# Designing a nanobody against an ArnR1-like winged helix-turn-helix protein

A tyrosine on a loop is the only aromatic residue in this site. It lies beside helices bearing hydrophobic side chains, a lysine and arginines. The target is an ArnR1-like winged helix-turn-helix domain-containing protein from Treponema, possibly just one domain of it.

Target: MTIADFVNEIMELFIKSASRPDDVLLVRDIFNKFSISQGSEKHLNFIKAVETLKSQGYISIEKRAAGLECLVLTTKGFESIKKVKRILCRSKIL

Starting nanobody: DVQLVESGGGLVQPGGSLRLSCAASESIFDSNVMAWYRQGPGEQRELVAVIAFNGFKIYADSVKGRFTISRDNAKNMVYLLMSNLRPEDTAVYYCNRDDEAPWGQGTQVTVSS

Predicted structure:
């Protein structure tokens, strides 16, 4: 999986699951879904994809108790997926 | 109001390739969602591909793996690279911004031997 593939998959997960700003994805769930091994090329590309989405203002990162990391959808990120959801709903894909 | 001009359509044999272009009269930026649609003879317009901010992309199942959507914000352009074309891909292809812009005239793609 490339950096672009991870950008796409992260946003697709938010499209499927998020209903409001500040909805989260657990990093461990992403690692499990895509079989990401710590220190792998996939892991590096995932980190770079997260940095890209964060620098663009679409997500933030939150570290919870016990080291549980979350990707947090920002208001800007939520407004962007709303437009995509609208188009998909009109086209009967969602 | 943005105006969108589709081009690059034509007649191509099955298995062939085409690249469609969509020129926007105004900036397309990372906050806009650009999409390609198509309308076959006697059919409703259907979504083909979406490209959103940051390069996020979704494809209709019928074209996944054969079509690639892309954009160039500096040139106000959106592209659809179509590969391994089939007769059922025959349609007028349209682009749109945010599914809210006025529709252009589209570009005809005909896949026939």
């Amino acid at each position: 999986m490339t950096i672009a593939d991870f950008v796409n998959e992260i946003m697709e997960l938010f499209i499927k699951s998020a209903s409001r700003p500040d909805d989260v994805l657990l990093v461990r769930d992403i690692f499990n879904k895509f079989s990401i091994s710590q220190g792998s090329e996939k892991h590096l590309n995932f980190i770079k994809a997260v940095e890209t989405l964060k620098s663009q203002g679409y997500i933030s990162i939150e570290k919870r108790a016990a080291g549980l990391e979350c990707l947090v959808l920002t208001t800007k990120g939520f407004e962007s997926i709303k437009k995509v959801k609208r188009i998909l709903c009109r086209s009967k894909i969602l | 109001d943005v105006q969108l001009v589709e081009s690059g359509g034509g007649l191509v044999q099955p298995g062939g390739s085409l690249r469609l272009s969509c020129a926007a009269s105004e900036s397309i930026f990372d906050s806009n969602v650009m999409a390609w649609y198509r309308q076959g003879p006697g059919e409703q317009r259907e979504l083909v591909a979406v490209i959103a901010f940051n390069g996020f992309k979704i494809y209709a199942d019928s074209v996944k793996g054969r079509f690639t959507i892309s954009r160039d914000n500096a040139k106000n352009m959106v592209y659809l690279l179509m590969s391994n074309l089939r007769p059922e891909d025959t349609a007028v292809y349209y682009c749109n911004r945010d599914d809210e812009a006025p529709w252009g005239q589209g570009t005809q793609v005909t896949v026939s031997s």

Every structure and binding outcome here comes from computation, not measurement. Numbering runs sequentially along each chain, without an antibody scheme, and residues belong to the nanobody unless assigned to the target.

At the start, Phe53 and Phe56 of CDR2 rest against target Met11, with Phe53 also reaching target Tyr58. CDR1 meets target Lys83, and the acidic CDR3 pairs with target Lys83, Arg86 and Arg90. Each round modifies the incumbent, the best design so far.

## Round 1: alanine in place of Asn54, aspartate in place of Glu100

This form is predicted to outperform the starting design and becomes the incumbent. In CDR2, Asn54 lies against target Gln56, whereas the smaller alanine settles on target Tyr58, which gains a hydrogen bond from Asp30. In CDR3, Asp100 keeps the salt bridge to target Arg86 and adds Arg90, while Asp98 and Asp99 lose their bridges. Either substitution could be responsible.

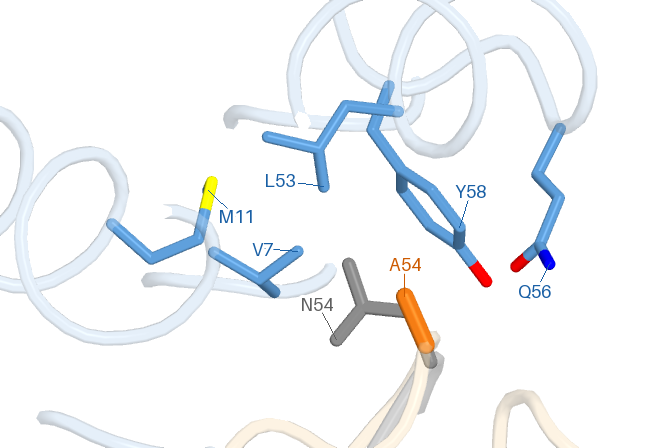
Alanine in place of Asn54 near target Gln56 and Tyr58, with the old side chain gray, the new one orange and target residues blue. Dashes in these pictures mark polar contacts in a single prediction; the text goes by what most predictions agree on, which may be fewer bonds.

## Round 2: leucine in place of Ala52, histidine in place of Lys57

Applied to the incumbent, this CDR2 pair is binding-neutral in the model and is not kept. Ala52 only grazes target Val84, while leucine reaches target Tyr58 and Ser80. That gain may be offset as Phe53 leaves target Met11 and Asp30 loses its hydrogen bond. His57 still bonds to target Asn8 through the backbone, which needs no particular side chain.

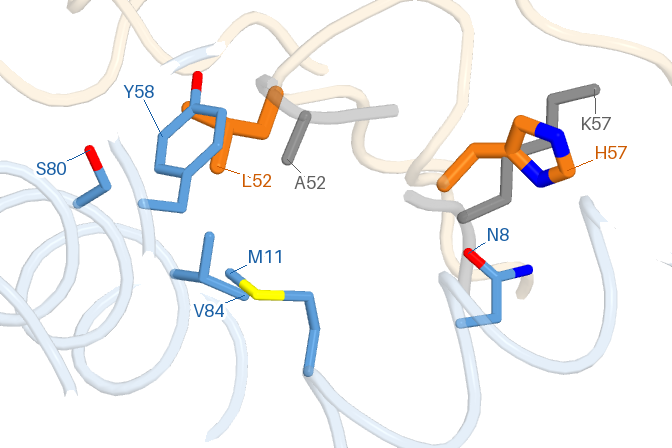
Leucine in place of Ala52 and histidine in place of Lys57, with target Asn8, Tyr58 and Ser80.

## Round 3: threonine in place of both Asp30 and Asp98

These substitutions likely disfavor complex formation strongly. Thr30 in CDR1 loses the bond to target Tyr58. Thr98 in CDR3 gives up contact with target Lys83 and a backbone bond to target Arg86. Removing negative charge plausibly suits this basic surface poorly.

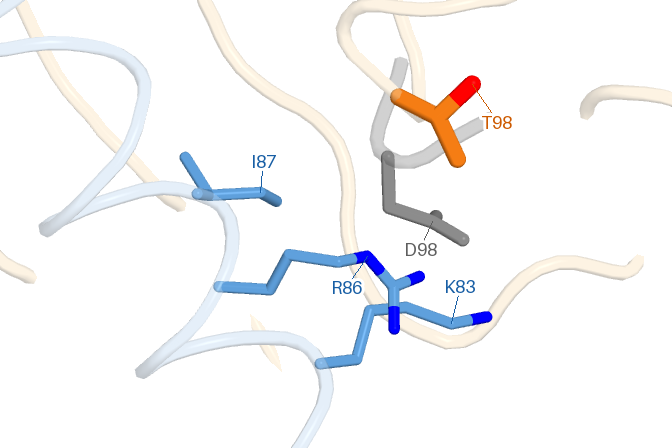
Threonine in place of Asp98, with target Lys83, Arg86 and Ile87.

## Round 4: asparagine in place of Ala52, serine in place of Asp98

This form is predicted to perform far worse than the incumbent. Asn52 reaches target Tyr58, but Ser98 merely brushes target Ile87, and CDR1 loses its hydrogen bonds to target Tyr58 and Lys83. A restored bridge from Asp99 to target Arg90 apparently cannot compensate.

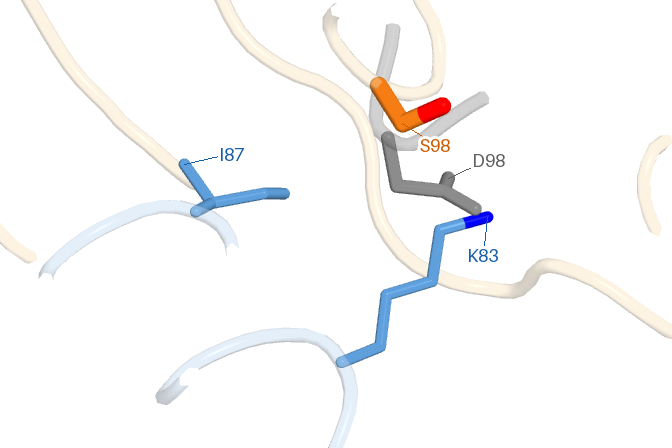
Serine in place of Asp98, with target Lys83 and Ile87.

## Round 5: lysine in place of Gly55, proline in place of Phe56

This CDR2 pair strongly disfavors modelled binding. Phe56 spreads across target Asn8, Met11, Glu12, Ile15 and Val84, whereas proline covers only Asn8 and Met11. Lys55, like glycine, hardly meets the target. Lost hydrophobic cover is a plausible cause, though both substitutions also restrict the backbone.

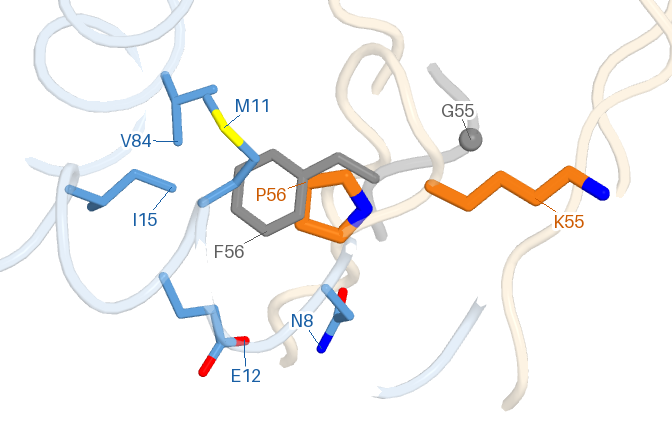
Lysine in place of Gly55 and proline in place of Phe56, with target Asn8, Met11 and Ile15.

## Round 6: tyrosine in place of Asp30, lysine in place of Ala54

Complex formation likely suffers greatly. Tyr30 only skims target Tyr58, without the hydrogen bond, and Lys54 leaves that ring for a glancing contact with target Gln56. Both larger side chains thus engage the tyrosine less.

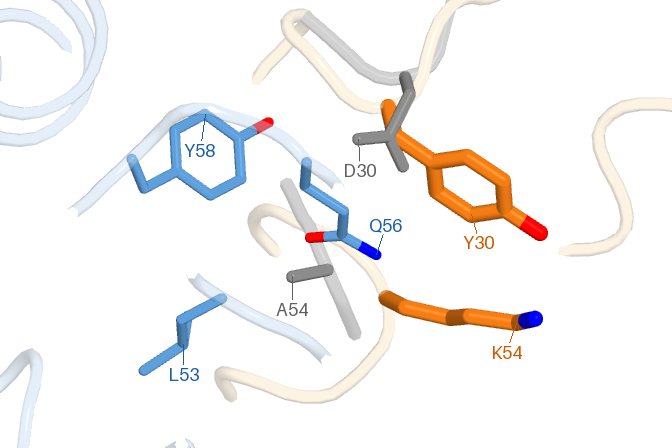
Tyrosine in place of Asp30 and lysine in place of Ala54, with target Gln56 and Tyr58.

## Round 7: serine in place of Asp30, glycine in place of Ala52, aspartate in place of Gly55

The prediction puts this form below the incumbent. Serine does not reproduce the carboxylate's bond to target Tyr58, Gly52 loses a light touch on target Val84, and Asp55 adds no firm contact.

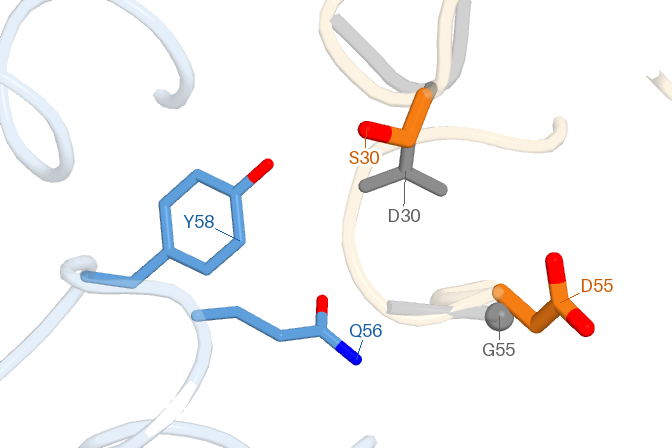
Serine in place of Asp30 and aspartate in place of Gly55, with target Gln56 and Tyr58.

## Round 8: alanine in place of Val50, threonine in place of Asp98

Together these sharply reduce predicted binding. Ala50 in CDR2 loses valine's slight contact with target Ile87. Thr98 shifts from target Lys83 and Arg86 to Ile87 and Arg90, and Asp30 loses its hydrogen bond. The recurring penalty suggests, without proving, that position 98 needs its acid.

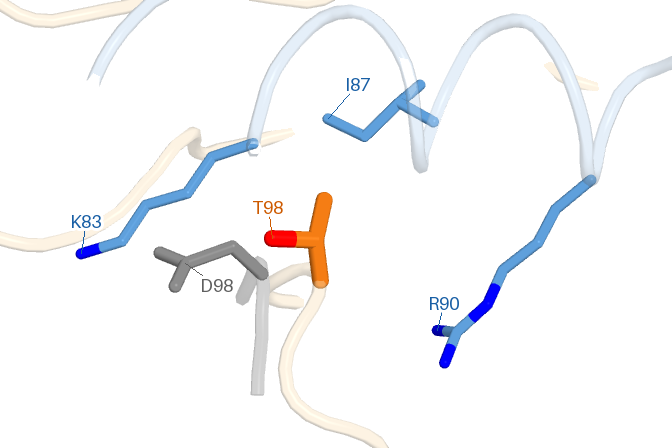
Threonine in place of Asp98, with target Lys83, Ile87 and Arg90.

## Round 9: alanine in place of Val33, tryptophan in place of Phe53

This pair likely leaves complex formation unaffected, so the incumbent stays. Ala33 in CDR1 retains target Lys83 and Val84 but loses Ile87. The bulky Trp53 holds none of phenylalanine's contacts with target Met11, Tyr58 and Ser80. New packing by Ala35 and Val50 may compensate.

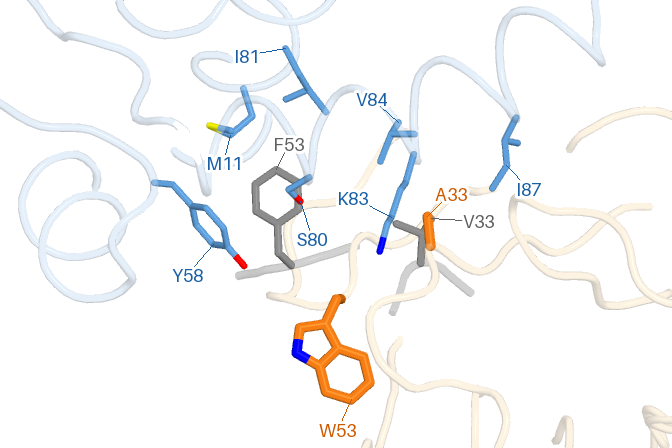
Alanine in place of Val33 and tryptophan in place of Phe53, with target Met11, Tyr58 and Ile87.

## Round 10: serine in place of Phe29, methionine in place of Phe53

This form is computed to bind better and becomes the incumbent. Met53 keeps target Met11, Tyr58 and Ser80 and adds Ile81, perhaps because a flexible chain fits between them better than a ring. Position 29 in CDR1 has no stable contact before or after, but could contribute indirectly.

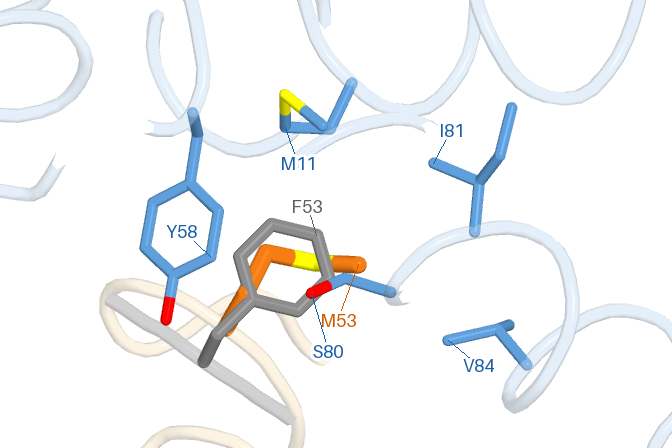
Methionine in place of Phe53, with target Met11, Tyr58, Ser80 and Ile81.

## Round 11: leucine in place of Val33, threonine in place of Ala54, glutamate in place of Arg97

These substitutions heavily disfavor predicted binding. Leu33 loses target Ile87. Thr54 adds target Leu53, but its neighbor Met53 leaves target Met11 and Tyr58, suggesting crowding. Position 97 in CDR3 stays out of contact, so extra negative charge alone is apparently insufficient.

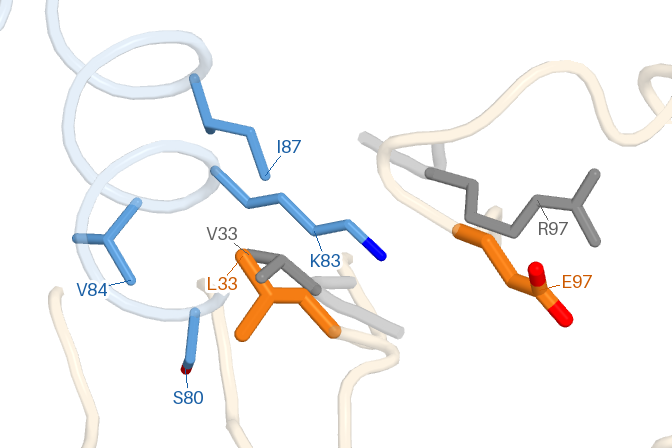
Leucine in place of Val33 and glutamate in place of Arg97, with target Lys83, Val84 and Ile87.

## Round 12: lysine in place of Asp30, threonine in place of Val50

Complex formation is likely much less favorable. Lys30 loses the bond to target Tyr58 and brings positive charge toward a basic site. Thr50 grazes target Ile87 as valine does. Elsewhere, Ser31 loses its bond to target Lys83, and Met53 slips off target Met11 and Ser80.

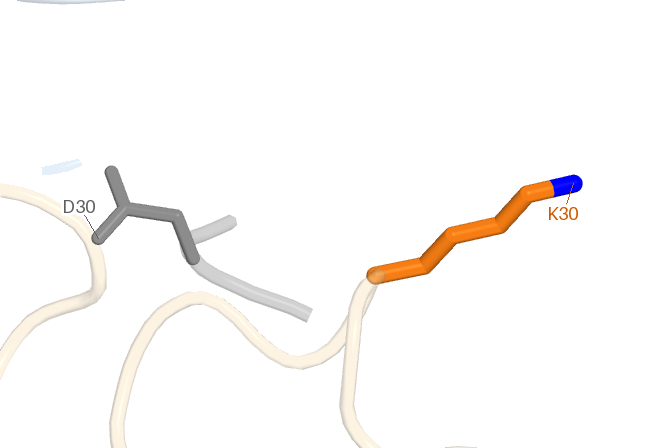
Lysine in place of Asp30, with the old binder laid onto the new pose and no target residue close enough to draw.

## Round 13: glycine in place of Asp30, phenylalanine in place of Gly55, valine in place of Ile58

This form falls short of the incumbent in the model. Phe55 gains target Val7 and Thr52, and Val58 in CDR2 keeps target Leu88. However, Gly30 and Ala54 make no contact with target Tyr58, and Met53 loses target Ser80 and Ile81. Packing at the edge seems to cost packing at the center.

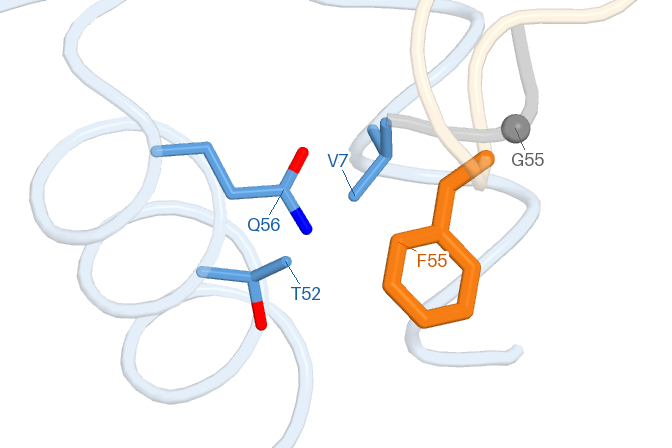
Phenylalanine in place of Gly55, with target Val7, Thr52 and Gln56.

## Round 14: tryptophan in place of Val50, methionine in place of Ala54

This pair is expected to weaken binding severely. No reliable pose emerges, so contacts cannot explain the result. Both side chains grow, and crowding near target Ile87 or Tyr58 is only a guess.

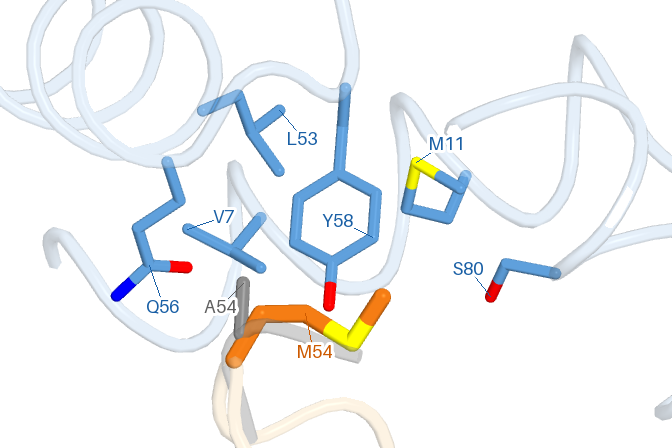
Methionine in place of Ala54, with target Leu53, Gln56 and Tyr58.

## Round 15: glutamate in place of Asp30, isoleucine in place of Ser31, tryptophan in place of Phe56

These substitutions likely hinder complex formation greatly. Trp56 covers phenylalanine's patch plus target Val84, but Glu30 and Ile31 lose the hydrogen bonds to target Tyr58 and Lys83. Since glutamate keeps the charge, side-chain length may also matter at position 30.

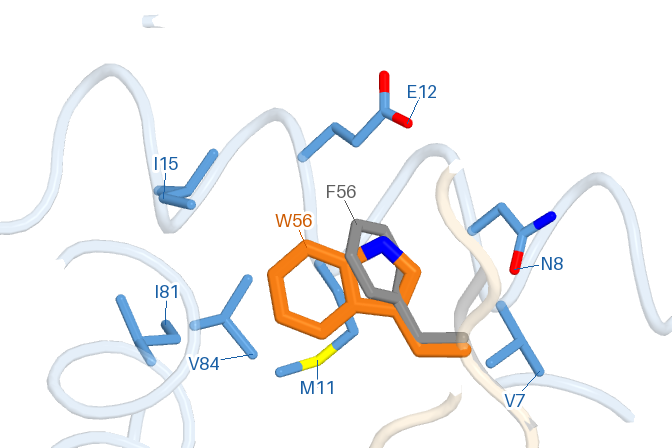
Tryptophan in place of Phe56, with target Met11, Ile15 and Val84.

## Round 16: aspartate in place of Asn32, valine in place of Ile58, glutamate in place of Asp100

This form is predicted to surpass the incumbent and replaces it. Asn32 in CDR1 has no stable contact, whereas aspartate forms a salt bridge with target Lys83. Val58 keeps target Leu88, and Met53 and Phe56 gain target Val84. Glu100, the original residue, loses aspartate's bridge to target Arg90. The new charge pair is a plausible cause, though it is not isolated.

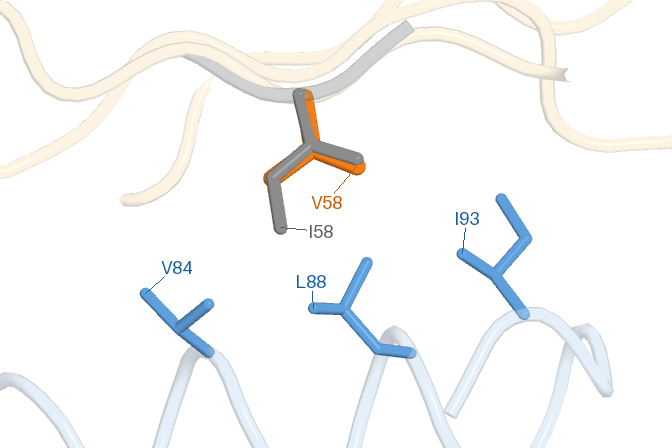
Valine in place of Ile58, with target Val84, Leu88 and Ile93.

## Round 17: glycine in place of Asp32, serine in place of Ala52

This pair disfavors computed binding. Gly32 cannot bridge to target Lys83, and Ser52 only brushes target Ser80 and Val84. The pose shifts, breaking the hydrogen bonds of Asp30 and Ser31, consistent with Asp32 helping to anchor CDR1.

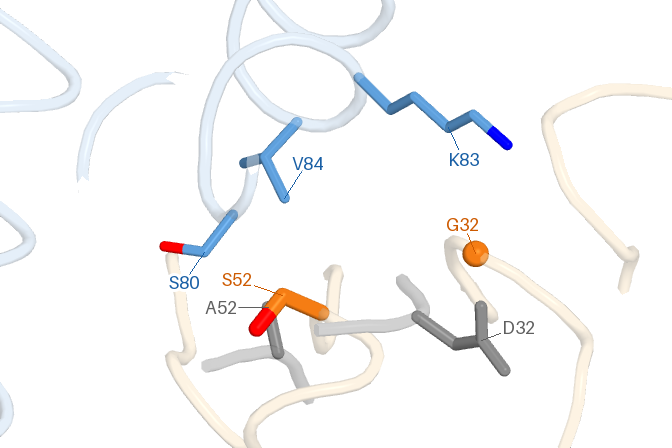
Glycine in place of Asp32 and serine in place of Ala52, with target Ser80, Lys83 and Val84.

## The resulting design

The round 16 design is best overall, with a confidently modelled interface and far better predicted binding than the start. It carries Ser29, Asp32, Met53, Ala54 and Val58.

Final nanobody: DVQLVESGGGLVQPGGSLRLSCAASESISDSDVMAWYRQGPGEQRELVAVIAMAGFKVYADSVKGRFTISRDNAKNMVYLLMSNLRPEDTAVYYCNRDDEAPWGQGTQVTVSS

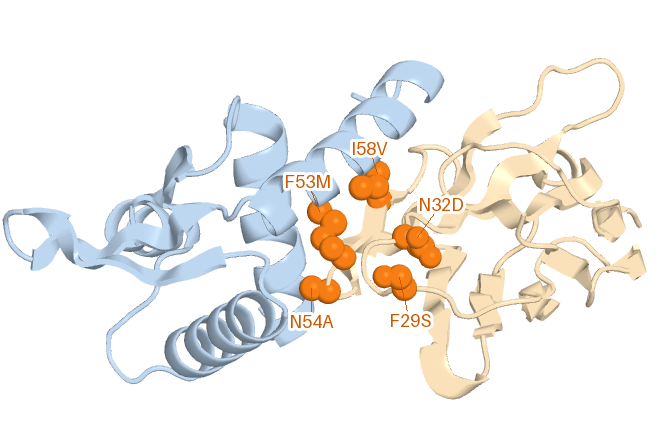
The final complex, with the target pale blue, the binder pale orange and side chains that differ from the start as orange spheres.

## What this target wants

The predictions favor hydrophobic cover flanked by well-placed acids, although every round combines substitutions and individual roles remain inferences. Flexible Met53 and aromatic Phe56 cover target Met11 and Val84, while small Ala54 rests on target Tyr58. Val33 meets target Val84 and Ile87, and Val58 meets target Leu88.

Aspartate is favored at position 30 for the hydrogen bond to target Tyr58, at 32 and 98 for target Lys83, and at 99 for target Arg90. The backbone at 31 and 57 bonds to target Lys83 and Asn8, respectively.

The models argue against replacing Asp30 or Asp98, removing the charge at 32, enlarging Ala54 or putting proline at 56. Every design that alters Val50 or Gly55 is also predicted to bind less well.